# Side-chain substitutions in a nanobody against a Sulfurimonadaceae nuclease domain protein

The target is a Phage-Barnase-EndoU-ColicinE5/D-RelE like nuclease 3 domain-containing protein from Sulfurimonadaceae. All complexes here are modeled, and the binding outcomes drawn from them are predictions, not measurements.

Target sequence: MPKQLICDLMKVALSDSRSQDYITFPLHEKCIRRVHAILNLNLTGYQCYIHCNDIRHVYNRHPLDHHYLCYIPDILKNFNRIEKENTTDRRTGKSQLVYKFYKKYNGNVVKLVKVRVHQDKTINLKTLFTIGDEGQ

Starting nanobody: QVQLVESGGGLVQAGGTLKLSCAASGSTSDIDFMAWYRQAPGKQRELVASIVFDVKTYYADSVKGRFTISKDNAENTLYLRMNSLKPEDTAVYYCKAISLGDYDPIDYWGQGTQVTVSS

Numbering is sequential along each chain, without an antibody scheme. The nanobody sits on a largely helical surface. Its CDR1 residue F33 touches target H66, while CDR2 covers target M10, K11, L14, S15, Y59 and H66. CDR3 lies against target H67, Y68, Y71 and Y105 and hydrogen-bonds to K3, Y71 and N106. Every substitution is in the nanobody.

## L100->T and P105->A

What happens with smaller side chains at these CDR3 positions?

The candidate ranks worse than the start. L100 originally rests on target Y71, and P105 on target H67, Y68 and Y71. The model cannot place the variant reliably, perhaps because both replacements offer these rings less nonpolar surface.

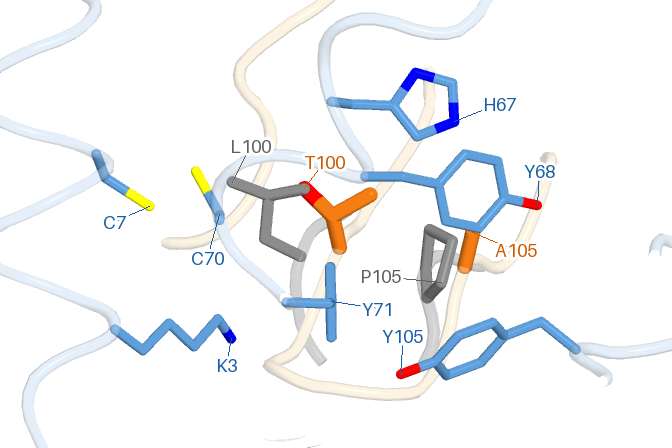
L100->T and P105->A, overlaid on the earlier pose near target K3, H67, Y68 and Y71, with old side chains gray, new ones orange and target residues blue. These views use one predicted model apiece and draw its polar contacts as dashes; a bond that most other predictions lack is treated as absent in the text.

## K56->I and G101->D

How does isoleucine in CDR2 fare alongside aspartate in CDR3?

This candidate is expected to be a weaker binder than the start. K56 lies against target Y59, and the G101 backbone hydrogen-bonds to target K3 and Y71. Either substitution could account for the variant's uncertain placement.

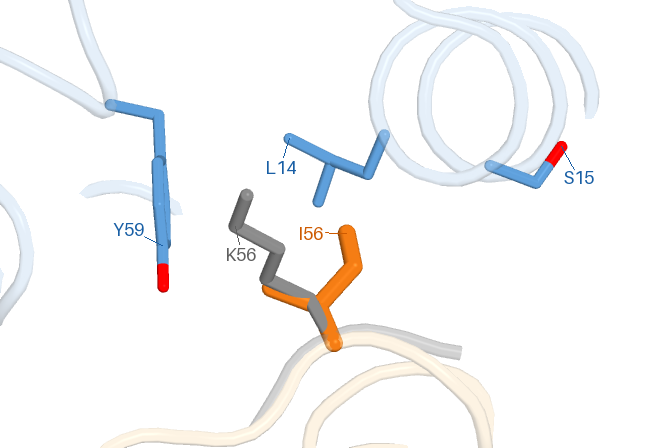
K56->I, overlaid on the earlier pose beside target L14, S15 and Y59.

## L100->V and P105->I

Do branched, nonpolar side chains suit CDR3 here?

The pair comes out behind the start in the prediction. No dependable pose replaces the original packing around target Y71, which suggests that these positions need a particular shape as well as hydrophobicity.

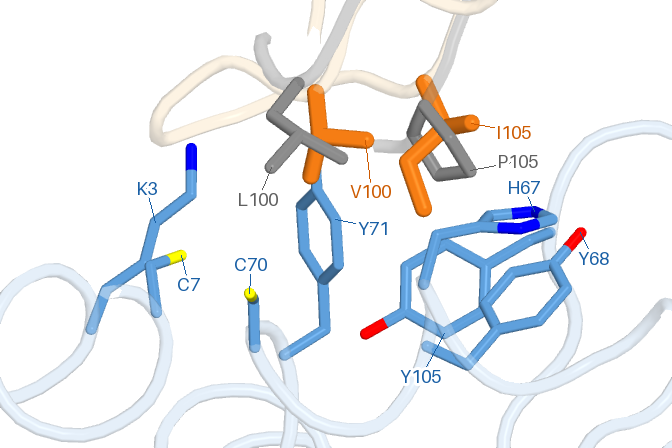
L100->V and P105->I, overlaid on the earlier pose near target H67, Y68 and Y71.

## S99->Y and G101->S

What if CDR3 takes two larger side chains?

By the model, binding is less likely than for the start. S99 only grazes target Y71, whereas G101 hydrogen-bonds to it and to target K3. The new pose is unresolved; tyrosine may crowd the loop, or serine may disfavor a bend that glycine allows.

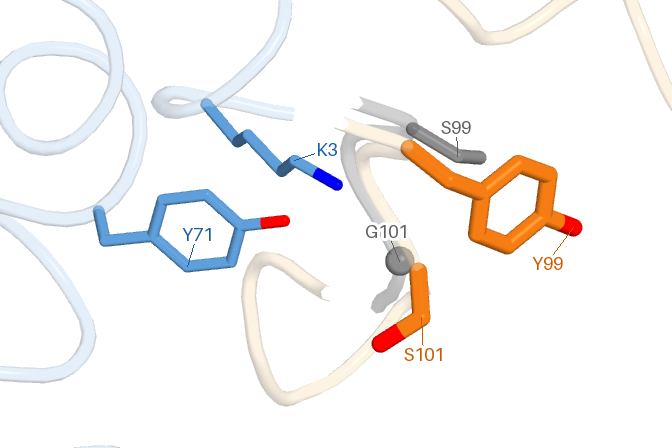
S99->Y and G101->S near target K3 and Y71.

## F53->E and G101->F

What follows when CDR2 gives up a ring and CDR3 takes one?

The candidate ranks worse, so the starting design stays. F53 covers target M10 and K11. Glutamate could in principle pair with that lysine but suits methionine poorly. With G101 also replaced and no trustworthy pose, the cause remains open.

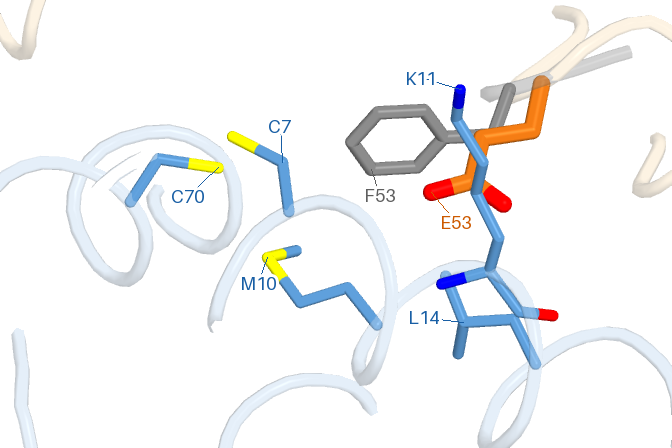
F53->E, overlaid on the earlier pose near target M10, K11 and L14.

## F33->I and Y103->F

How does the design respond to isoleucine in CDR1 and one less hydroxyl in CDR3?

It comes out ahead in the prediction and becomes the best design so far. I33 meets target H67, where F33 met H66. F103, like the tyrosine, only brushes target Y71, D74 and Y105. Nanobody L47 and Y58 gain contact with target L64 and P63 respectively, and L100 shifts from target Y71 to H67. The nanobody seems to settle differently, though neither substitution can be credited alone.

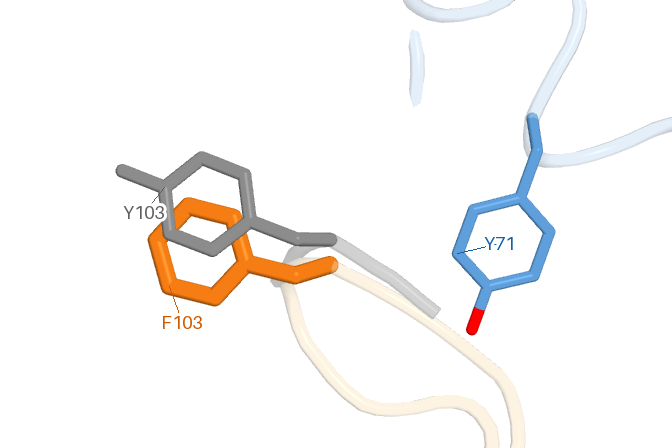
Y103->F beside target Y71.

## P105->R

Can arginine stand in for the CDR3 proline?

The candidate is expected to be a much weaker binder than the best design so far. P105 nestles among target H67, Y68 and Y71, and its backbone now hydrogen-bonds to target N106. Arginine yields no reliable pose, probably because it lacks proline's compact ring and backbone restraint.

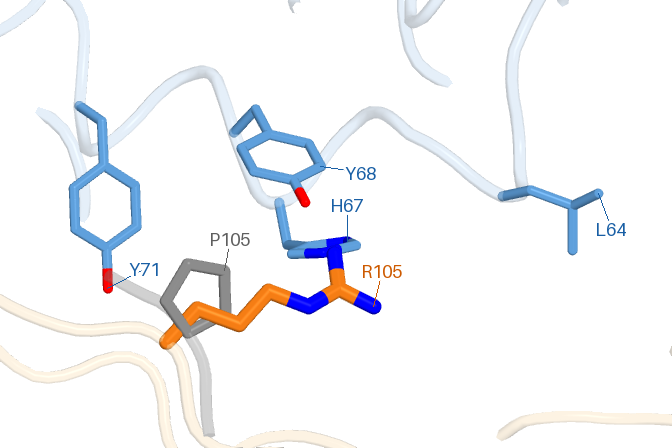
P105->R, overlaid on the earlier pose near target L64, H67, Y68 and Y71.

## L100->W and P105->I

What about tryptophan and isoleucine in CDR3?

This combination ranks far worse than the best design so far. L100 touches target H67 and bonds to target K3 through its backbone, while P105 sits among the target's rings. The variant's position is uncertain, and added bulk or the missing proline could be responsible.

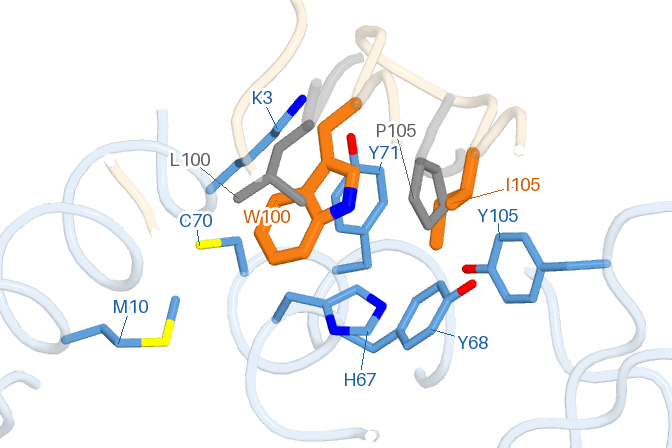
L100->W and P105->I near target K3, H67, Y68 and Y71.

## F53->L and F103->Y

How does leucine in CDR2 do with tyrosine restored in CDR3?

The model finds it far less likely to bind than the best design so far, and cannot settle on a pose. Since the start already carries Y103, losing the F53 ring over target M10 and K11 is the likelier cause, though it is not tested alone.

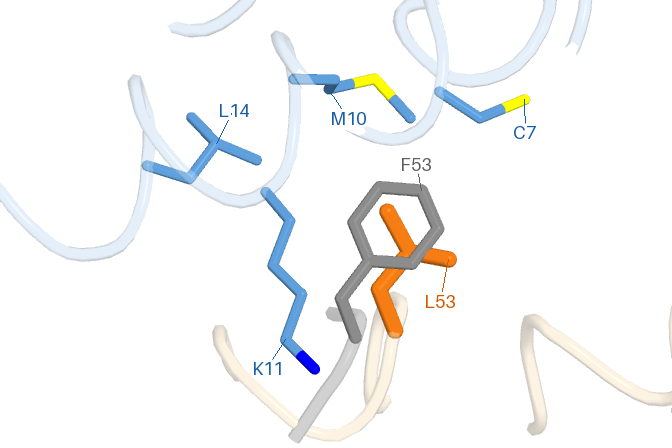
F53->L near target C7, M10, K11 and L14.

## F103->P

What does a second proline do in CDR3?

This candidate ranks better and is carried forward. P103 skims target Y71, D74 and Y105, as phenylalanine does. Its neighbor D102 gains a salt bridge to target K3, although D104 loses a backbone hydrogen bond to target Y71 and P105 leaves target H67. Proline may help by shaping the loop so that the opposite charges meet.

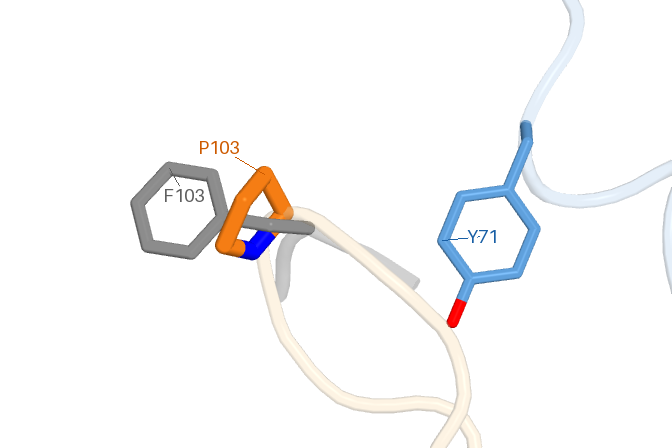
F103->P beside target Y71.

## S99->V and D104->G

How do valine and glycine fare in this loop?

Together they are expected to make a stronger binder, now the best design so far. V99, like serine, scarcely reaches target Y71, and G104 gives up aspartate's packing on target Y105. However, L100 regains target Y71 and P105 regains target H67. The benefit plausibly comes from how the loop sits, with each substitution's share unknown.

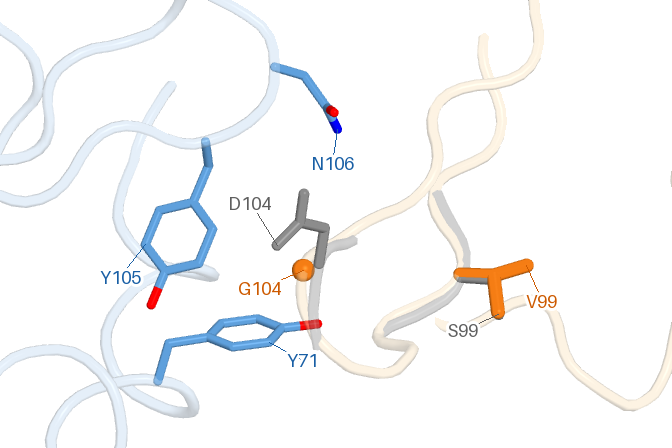
S99->V and D104->G near target Y71, Y105 and N106.

## L100->Y

What happens when this CDR3 leucine alone becomes aromatic?

The candidate falls far behind the best design so far in the prediction. Tyrosine keeps leucine's contacts with target H67 and Y71 and adds target C7 and C70. But its backbone hydrogen bond to target K3 disappears, as does the D102 salt bridge. The extra packing apparently does not repay those losses.

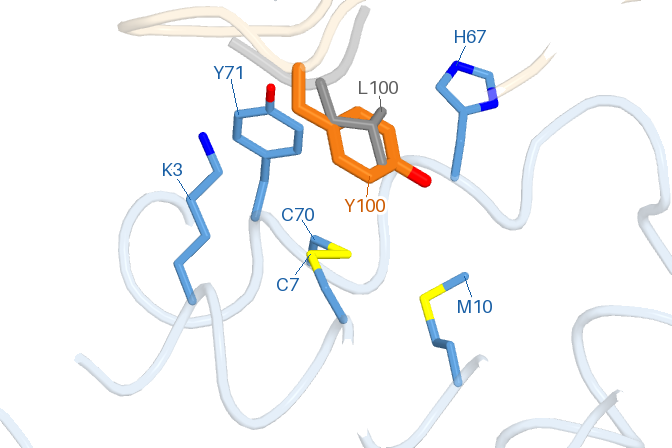
L100->Y among target K3, C7, H67, C70 and Y71.

## P105->F

Can phenylalanine take the proline's place in CDR3?

It ranks far worse than the best design so far. P105 now fits against target H67, Y68, Y71 and Y105 and bonds to target N106. Aromatic rings can stack, yet no credible pose emerges, again suggesting that proline's geometry matters.

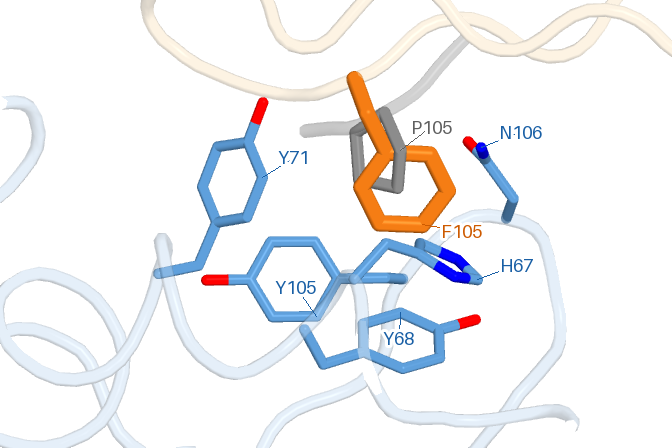
P105->F near target H67, Y68, Y71, Y105 and N106.

## L100->T and G104->Y

What if one CDR3 side chain shrinks while another grows?

The prediction puts this candidate well behind the best design so far. T100 keeps target Y71 but loses target H67 and the K3 hydrogen bond. Y104 presses on target Y105 and N106, while nanobody P105 loses its contacts with both. Tyrosine may be displacing the proline, though threonine could also contribute.

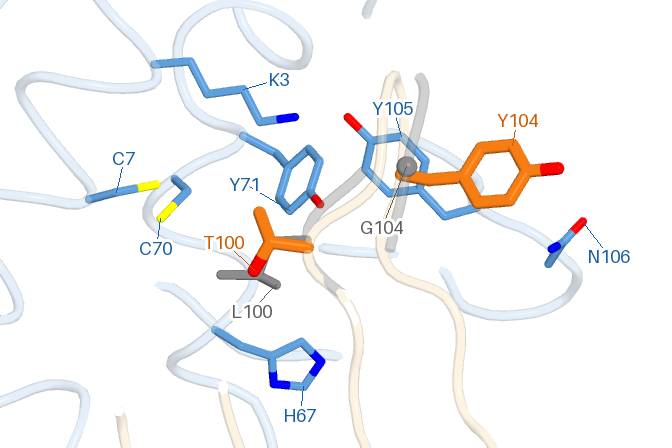
L100->T and G104->Y near target K3, H67, Y71, Y105 and N106.

## I33->L and K56->W

How does leucine in CDR1 combine with tryptophan in CDR2?

By the model, the candidate is much less likely to bind than the best design so far. I33 touches target H67, and K56 now spans target L14 and Y59. Without a dependable pose, altered branching and added bulk both remain possible explanations.

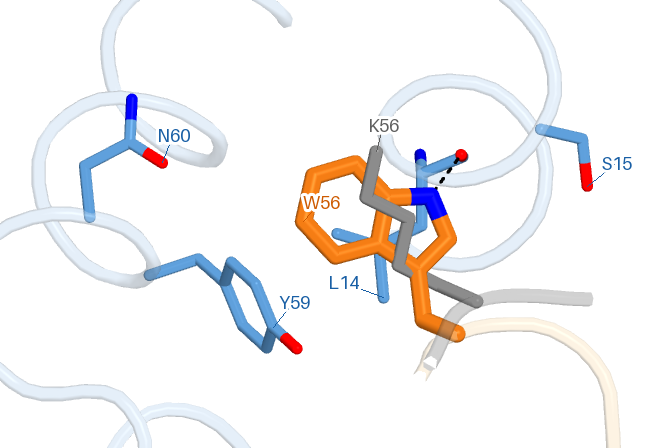
K56->W near target L14, S15, Y59 and N60.

## K56->V

Does valine suit this CDR2 position?

The candidate is expected to be a far weaker binder than the best design so far. Valine keeps target L14 but loses target Y59, and neighboring T57 loses its backbone hydrogen bond to that tyrosine. Lysine's long, flexible chain may give a fit that branched or bulky replacements cannot.

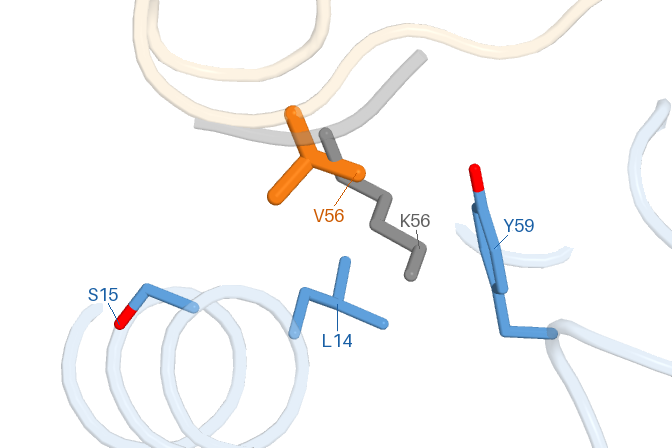
K56->V beside target L14, S15 and Y59.

## The resulting design

The best design overall carries F33->I, S99->V, Y103->P and D104->G. It ranks far better than the start, and its interface is predicted with confidence.

Final nanobody: QVQLVESGGGLVQAGGTLKLSCAASGSTSDIDIMAWYRQAPGKQRELVASIVFDVKTYYADSVKGRFTISKDNAENTLYLRMNSLKPEDTAVYYCKAIVLGDPGPIDYWGQGTQVTVSS

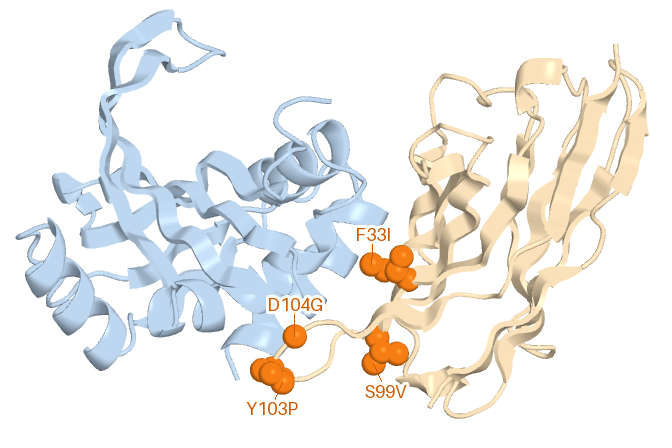
The whole final complex, with the target pale blue, the nanobody pale orange and side chains that differ from the start as orange spheres.

## What this target wants from a binder

The predictions favor a CDR3 that fits the target's rings while holding target K3. Compact P105 sits against target H67, Y68, Y71 and Y105, and medium-sized, nonpolar L100 against H67 and Y71. Target K3 engages the L100 and G101 backbones and acidic D102. P103, and V99 with G104, appear to support this arrangement despite little direct contact.

Elsewhere, the favored design keeps aromatic F53 over target M10 and K11, long K56 across target L14 and Y59, and the T57 backbone bond to Y59. Nonpolar I33 and I98 meet target H67, while framework Y37 and L47 cover target L64.

The predictions argue against replacing P105, shortening K56 or enlarging L100 at the expense of the K3 bonds. F53 and G101 also look worth keeping, though they are only ever changed alongside another residue.